Scientist: The target is the bifunctional molybdenum cofactor biosynthesis protein MoaC/MoaB from Bradymonadales, possibly just one domain of it: MKDITHKPTSERFARAQAMLRIDPAILRATGHGRNTDKGDAIEASRVAGIMAVKRTWEALPFCHPLAITACDVHFEFLDEGIYLEVSATCVGPTGVEMETLYAASVAAMNLYDMLKPHASADTGLISVTDIKLVEKRGGKSDFRDPVSVRAAIVVTSDAVVSGVKEDRAGHIVRDRLLKKEGVDIVDYIVLGNDPAPIAQTLDALLARDLDLIVTVGGTGLEPHARTVEVVEQRIQRPIPGIMEAARQHGQARTPRALLSRGVAGQAGHCLLVTFPGSSAGARQTCDAVLTGLLASVRPAPSSS

The starting design is a 73-residue minibinder: GDDDERFTLDEAMELVKEYFAEEGLDVDLNEDDPDIPDDDRTLVYYVLKYFAKLATDGKLTESQFEELLFRVD

The two are predicted to dock like this:
């Protein structure tokens, strides 16, 4: 089973179909399946589909349990039988495509079971066919175009500058950015905690018309942790939601995430963001917001 | 009692895993895992490096382990 512990939550939607191929005579004899010996096959199959969406992990051993927040089962009567679709929504770390496929299969199977007693030698075979995914939305599939992003990283740590501590947090951020298509890291700078050199470096970088500047460190409660204040003075348009999402993600994993003072916003066309200086904090912040940051820097054109 | 506060490499690796678990991360310190994340591979490299620099007779004292952890965190 794939480990999804590190994945952030998002809205996930899927829609799947199935076809019950059945002689129209059976449908005429049962009022389109609503008057069978076992009752209303359409409504019973709607319930079976809804139950199956919520229980997919019991049948498919590598599917995670999901908190389904919406489900719909739709039926259409065609010349060749009954067409059905199942749609589902969750807010979670993985998609719902397998849940809709499984539920479409189960709903079609329940139709088969309830309609089969009304078949005769003259009506031919009943079959379930055309089980397939129709639509999927959410997660990483919402990000389409490669973008060109010119970025700089500024690490602020006296311990890293002095060689007492390895620069793991900064390298985590760099390596995660370099894995993204279209990102060019044009500068990587390691500084101590003194606000004046930090300010001078940020002003020089802002003059270079960059798309993204990420600072790493100086976001905690320590008296010398002043990077947030220096960055905040240069933000013209605060974007509090970015670091709120990072803190919410971190809080689900460690109670100390509440104490991070990180900020994000725009200075001209440049996005400024402050990341935690710990390797755990930097990794978790990347997991939470990095994809959304890059999409915000250069929004993809609308699909036309 | 006695001060068996000395740690082998395997014990140091386990203590590193426990530290990151308290910080909300389940790190993979198995070098032989073909799916080991790059961040965890780097962590393994630094743990091995500093264990080799600090250990005496294949073991760390508690203060040496704390120094190792500070350097790699």
């Amino acid at each position: 089973m794939k480990d999804i512990t590190h994945k952030p939550t998002s809205e996930r939607f899927a829609r799947a179909q199935a076809m019950l191929r059945i002689d129209p005579a059976i449908l005429r004899a049962t009022g389109h399946g609503r008057n069978t010996d076992k009752g209303d096959a359409i409504e019973a199959s709607r319930v079976a589909g809804i139950m199956a969406v919520k229980r997919t992990w019991e049948a498919l051993p590598f599917c995670h349990p999901l908190a389904i927040t919406a489900c719909d089962v739709h039926f259409e009567f065609l010349d060749e039988g009954i067409y059905l679709e199942v749609s589902a929504t969750c807010v979670g770390p993985t998609g719902v495509e397998m849940e809709t496929l499984y539920a479409a299969s189960v709903a079609a199977m329940n139709l088969y079971d309830m309609l089969k007693p009304h078949a005769s030698a003259d009506t031919g075979l009943i079959s379930v066919t055309d089980i397939k995914l129709v639509e999927k939305r959410g997660g990483k599939s919402d990000f389409r175009d490669p973008v060109s992003v010119r970025a700089a990283i500024v690490v602020t740590s006296d311990a890293v500058v002095s060689g007492v501590k390895e620069d793991r947090a900064g390298h985590i951020v760099r390596d995660r950015l370099l894995k993204k298509e279209g990102v060019d890291i044009v500068d990587y700078i390691v500084l101590g905690n003194d606000p004046a050199p930090i300010a001078q470096t940020l002003d020089a970088l802002l003059a270079r018309d960059l798309d993204l500047i990420v600072t790493v460190g100086g976001t905690g409660l320590e008296p010398h942790a002043r990077t947030v204040e220096v960055v905040e003075q240069r933000i013209q348009r605060p974007i509090p939601g970015i670091m709120e999402a990072a803190r919410q993600h971190g809080q689900a994993r460690t109670p100390r995430a509440l104490l991070s003072r990180g900020v994000a916003g725009q200075a001209g066309h440049c996005l400024l963001v402050t990341f935690p200086g710990s390797s755990a904090g930097a990794r978790q912040t990347c997991d939470a917001v990095l994809t959304g940051l890059l999409a915000s820097v250069r929004p993809a054109p609308s699909s036309s | 009692g006695d001060d068996d506060e000395r740690f082998t490499l395997d014990e140091a690796m386990e203590l590193v895993k426990e530290y990151f678990a308290e910080e909300g991360l389940d790190v993979d310190l198995n070098e032989d895992d073909p799916d080991i994340p790059d961040d965890d591979r780097t962590l393994v490299y630094y743990v091995l490096k500093y264990f080799a620099k600090l250990a005496t007779d294949g073991k760390l004292t508690e203060s040496q382990f704390e120094e190792l952890l500070f350097r790699v965190d």

How does it sit?

Colleague: The structures and binding changes here are all computed, with no measurement to confirm them. On the binder's second helix, D38, D39 and D40 face the target's basic K179, R176 and R283, while Y46, K49 and Y50 surround target E166. The first helix and following loop lie against target A280 and Q284. The third helix rests on target A159 and the loop around V164, and the binder's last residue reaches target S279.

Scientist: Suppose I claim that L25V, D39E and F70A together make a better binder. Do you agree?

Colleague: I disagree; the mutant is predicted to bind far worse. In the baseline, loop residue L25 touches target A280 and R283, D39 pairs with target R176 and R283, and F70 in the third helix covers target A159, V164 and K165. The mutant has no reliable placement, and this result can't single out a culprit.

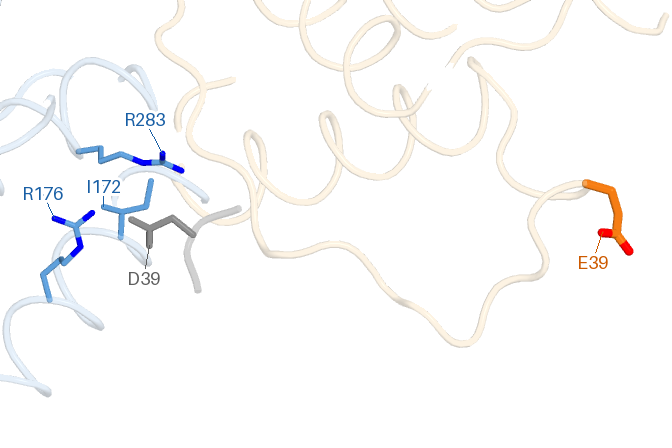
D39E overlaid on the earlier pose, with the old side chain gray, the new one orange, and target I172, R176 and R283 blue. Each close-up shows one of several predicted models, with close polar atoms joined by dashes; the text follows the consensus of the predictions, so the two can differ.

Scientist: Weaker or stronger with D73E?

Colleague: Much weaker, by prediction. The terminal D73 hydrogen-bonds to target S279 through both backbone and side chain. Glutamate keeps the charge but adds a methylene, and no convincing complex emerges. The fit may depend on aspartate's shorter reach.

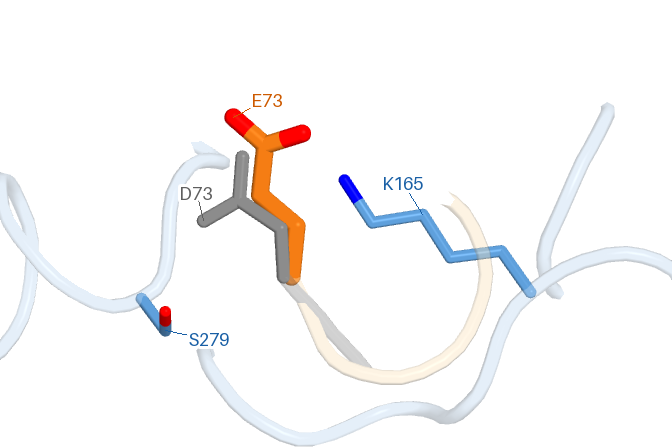
D73E overlaid on the earlier pose, with target K165 and S279.

Scientist: How does predicted affinity change with D38W?

Colleague: It falls sharply. D38, on the second helix, forms a salt bridge with target K179. Tryptophan is bulky and uncharged, and with it the binder's position becomes uncertain. Either the lost charge or the added bulk could be responsible.

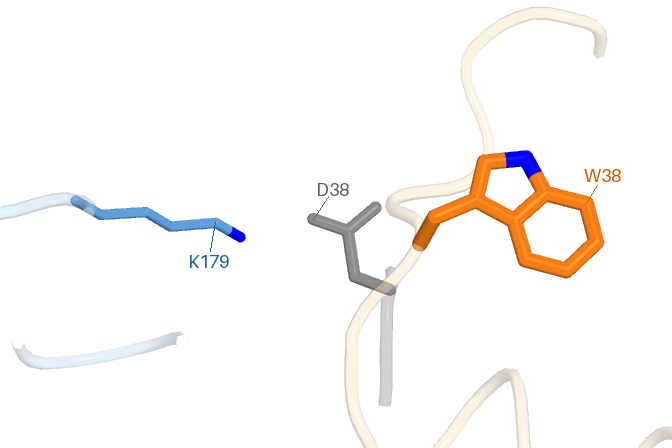
D38W overlaid on the earlier pose, with target K179.

Scientist: Is A12V an improvement or a regression?

Colleague: A large predicted improvement, so it becomes the baseline. Position 12 is in the first helix, and neither alanine nor valine keeps in contact with the target, so the contacts don't explain the gain. Valine's extra methyl groups might improve the binder's own packing, but that's a guess.

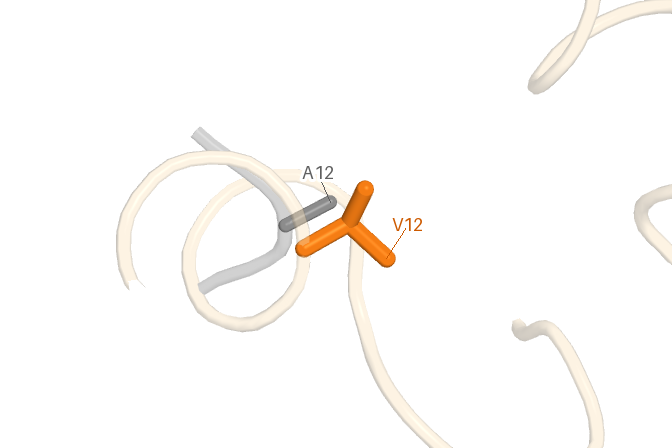
A12V, with no target residue near enough to draw.

Scientist: With V12 in place, say R71D binds better still. Agree or disagree?

Colleague: Disagree; its computed binding is far worse. R71, in the third helix, hydrogen-bonds to the backbone of target G163 and V164, leans on V164, and pairs backbone to backbone with target E166. The mutant finds no dependable pose. A short acid can't donate hydrogen bonds to backbone carbonyls as arginine does, which may be why.

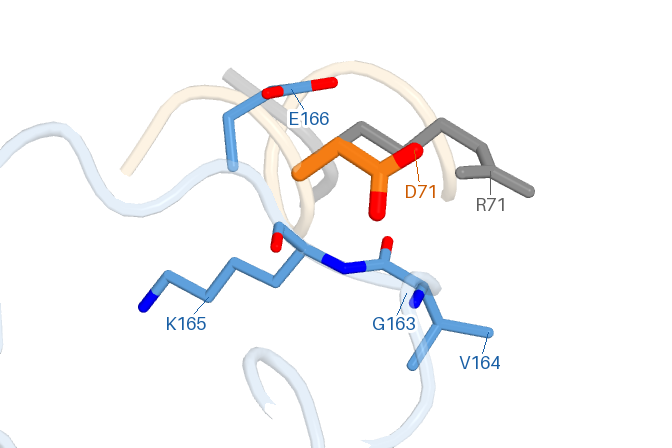
R71D overlaid on the earlier pose, with target G163, V164, K165 and E166.

Scientist: And R71M, weaker or stronger?

Colleague: Far weaker in the prediction, with no trustworthy placement. Methionine could mimic arginine's greasy stem against target V164, but lacks its charged, hydrogen-bonding tip. Both substitutions at this position suggest that the tip matters.

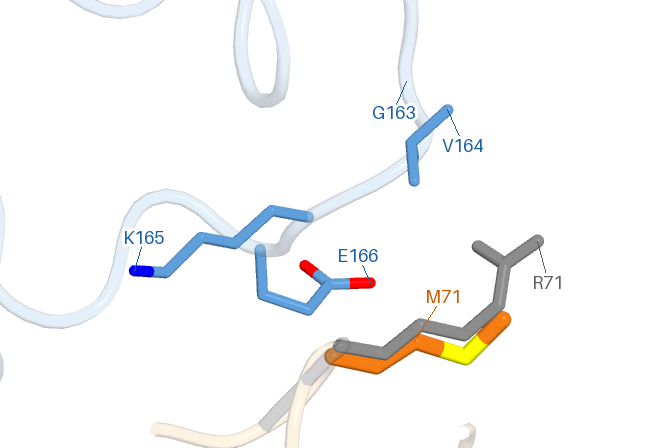
R71M, with target G163, V164, K165 and E166.

Scientist: What does F70H do to predicted affinity?

Colleague: It drops steeply. In this baseline, F70 nestles against target A159 and V164, both nonpolar. Histidine is smaller and more polar, so it probably suits that patch poorly, though the mutant's pose is too uncertain to show new contacts.

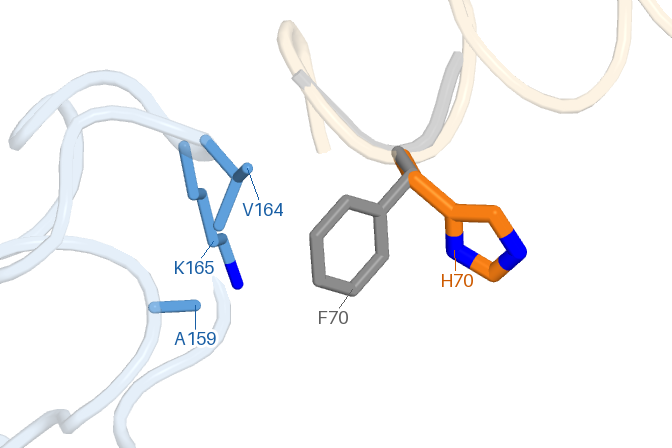
F70H overlaid on the earlier pose, with target A159, V164 and K165.

Scientist: Is D39E by itself an improvement or a regression on the baseline?

Colleague: A predicted improvement, and it's carried forward with V12. Like aspartate, E39 forms salt bridges with target R176 and R283, lies against I172 and R283, and hydrogen-bonds through its backbone to target R168. Elsewhere, binder R71 loses its bond to target G163. These contacts don't account for the gain, though the longer acid may meet the arginines more comfortably. It also hints that L25V, F70A or both hurt the earlier triple mutant, although that one lacked V12.

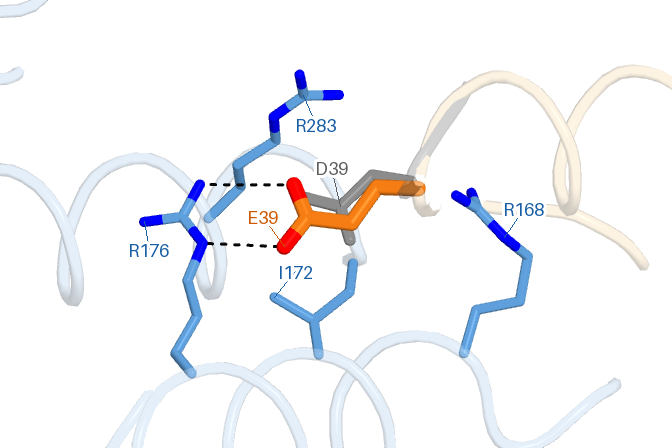
D39E, with target R168, I172, R176 and R283.

Scientist: My next claim is that E23P beats this baseline. Do you agree?

Colleague: No, it's expected to bind far worse. E23, in the first helix, now forms a salt bridge with target R256, touches target A280 and makes a backbone hydrogen bond to target Q284. Proline removes the charge and tends to disrupt helices. Either could explain why the mutant has no settled pose.

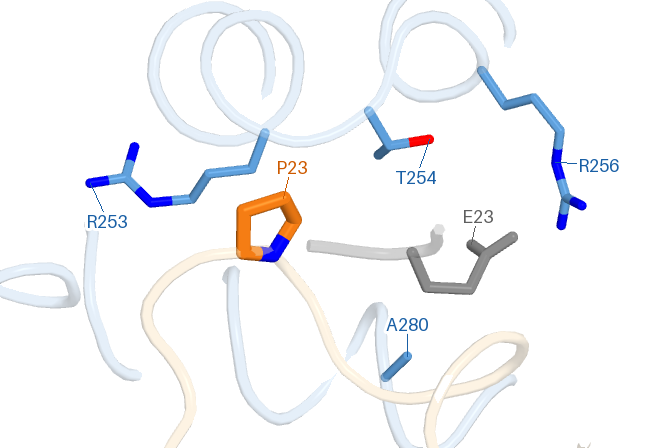
E23P overlaid on the earlier pose, with target R253, T254, R256 and A280.

Scientist: Weaker or stronger with F70H, now that E39 is present?

Colleague: Again predicted to be much weaker. F70 here contacts target A159, V164 and K165, and the histidine mutant can't be placed reliably. The apparent need for a nonpolar ring persists with E39.

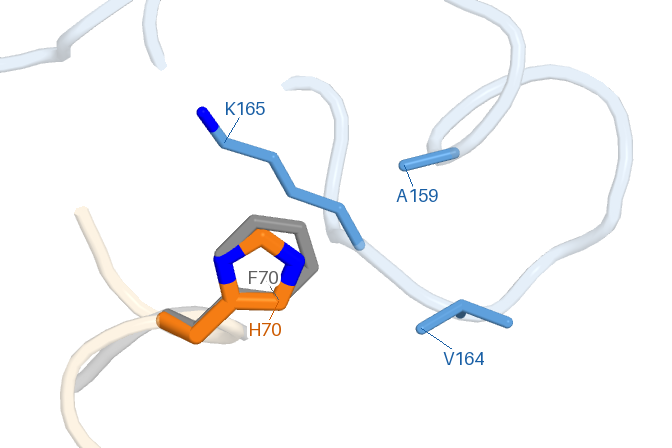
F70H overlaid on the earlier pose, beside target A159, V164 and K165.

Scientist: How does predicted affinity respond to D4S, D28N and F70H together?

Colleague: It falls a long way, and the bound arrangement is unclear. Binder D4 and D28 are loop residues without lasting target contacts. F70H is the likeliest cause, since it alters the ring against target A159 and V164 and does similar damage alone.

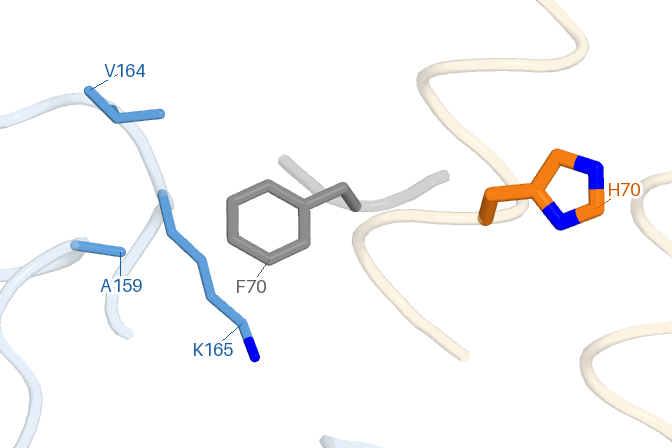
F70H from the triple mutant, overlaid on the earlier pose, with target A159, V164 and K165.

Scientist: Is E23M an improvement or a regression?

Colleague: A large computed regression, with no credible pose. Methionine is comfortable in helices but can't replace the salt bridge to target R256. Since it fares badly like proline, the lost charge is a plausible shared cause.

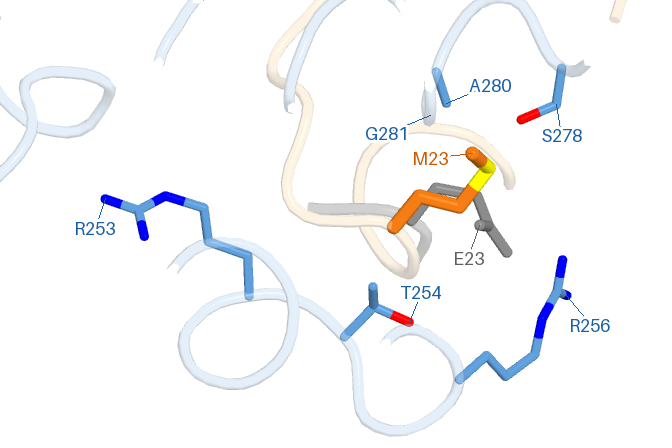
E23M overlaid on the earlier pose, with target residues including R253, T254, R256 and A280.

Scientist: Say F7L, D28N and L69I together give a better binder. Agree or disagree?

Colleague: Agree; it's predicted to bind better, and all three join the baseline. Binder positions 7 and 28 are in loops and 69 is in the third helix. None holds a target contact before or after, so the interface offers no explanation, and no single substitution can take the credit.

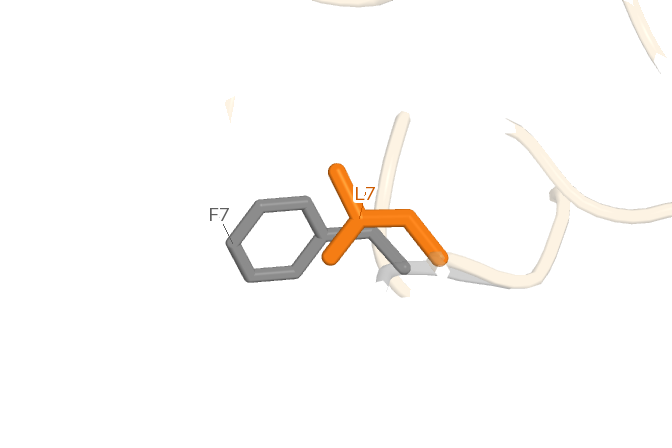
F7L, with no target residue near enough to draw.

Scientist: Weaker or stronger with D40E?

Colleague: Weaker, by prediction. Either acid at this second-helix position pairs with target R283, but the mutant loses the salt bridge between binder D38 and target K179. The extra length may nudge the acidic stretch out of alignment.

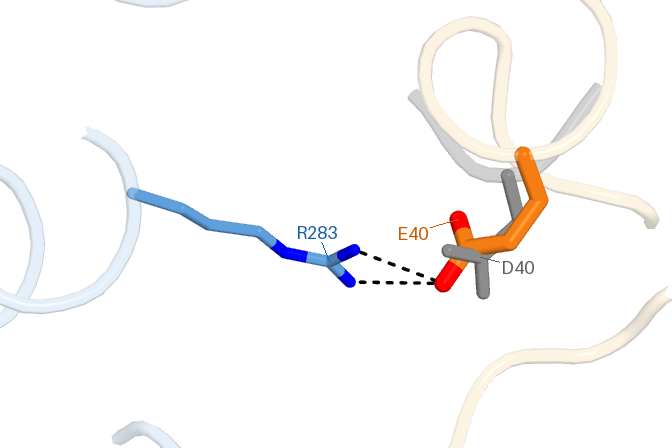
D40E, with target R283.

Scientist: What happens to predicted affinity with E23M, F70N and R71M?

Colleague: It plunges. The mutant gives up the acid facing target R256, the ring on target A159 and V164, and the arginine bonded to V164's backbone, and it has no clear pose. E23M and R71M were each harmful in earlier baselines; F70N's share can't be separated.

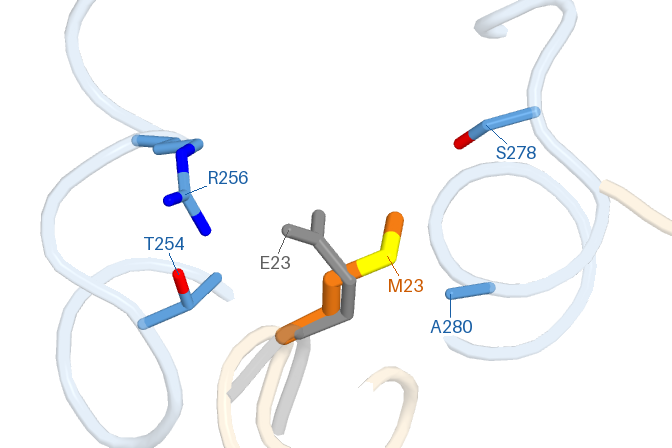
E23M from the triple mutant, overlaid on the earlier pose, with target T254, R256, S278 and A280.

Scientist: Is Y50Q an improvement or a regression?

Colleague: A large predicted regression. Y50, on the second helix, both hydrogen-bonds to target E166 and presses against it. Glutamine can also hydrogen-bond, yet the mutant's placement is unreliable, suggesting that tyrosine's reach or flat ring matters.

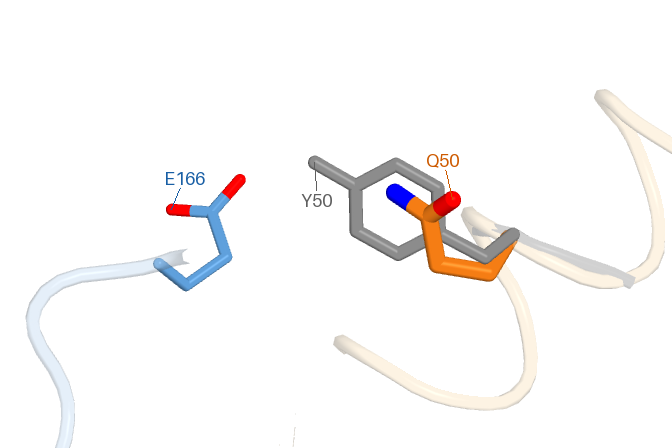
Y50Q overlaid on the earlier pose, with target E166.

Scientist: Which design comes out best overall?

Colleague: The one carrying F7L, A12V, D28N, D39E and L69I. It has a confidently modelled interface and is predicted to bind far better than the start: GDDDERLTLDEVMELVKEYFAEEGLDVNLNEDDPDIPDEDRTLVYYVLKYFAKLATDGKLTESQFEELIFRVD

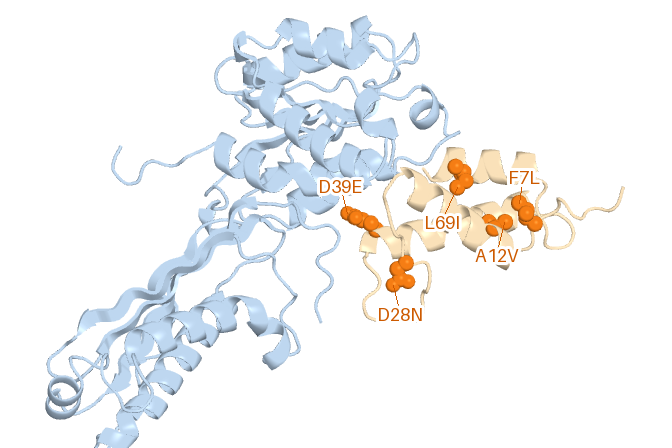
The whole final complex, with the target pale blue, the binder pale orange, and side chains that differ from the start as orange spheres.

Scientist: So what does this target want from a binder?

Colleague: The predictions favor acids facing its basic residues: binder E23 for target R256, D38 for K179, E39 for R176 and R283, and D40 for R283. Length matters too, with glutamate preferred at binder position 39, but aspartate at 40 and at 73, beside target S279.

Around the target's V164 loop, they favor the binder's nonpolar F70, the backbone-binding R71, and Y50 against target E166. Binder Y46 and K49 also hold that glutamate, though neither is varied here. Away from the interface, they favor V12, and L7, N28 and I69 as a group.

They argue against removing the acids at binder positions 23 and 38, lengthening those at 40 and 73, making 70 polar, or giving up the arginine at 71 or the tyrosine at 50.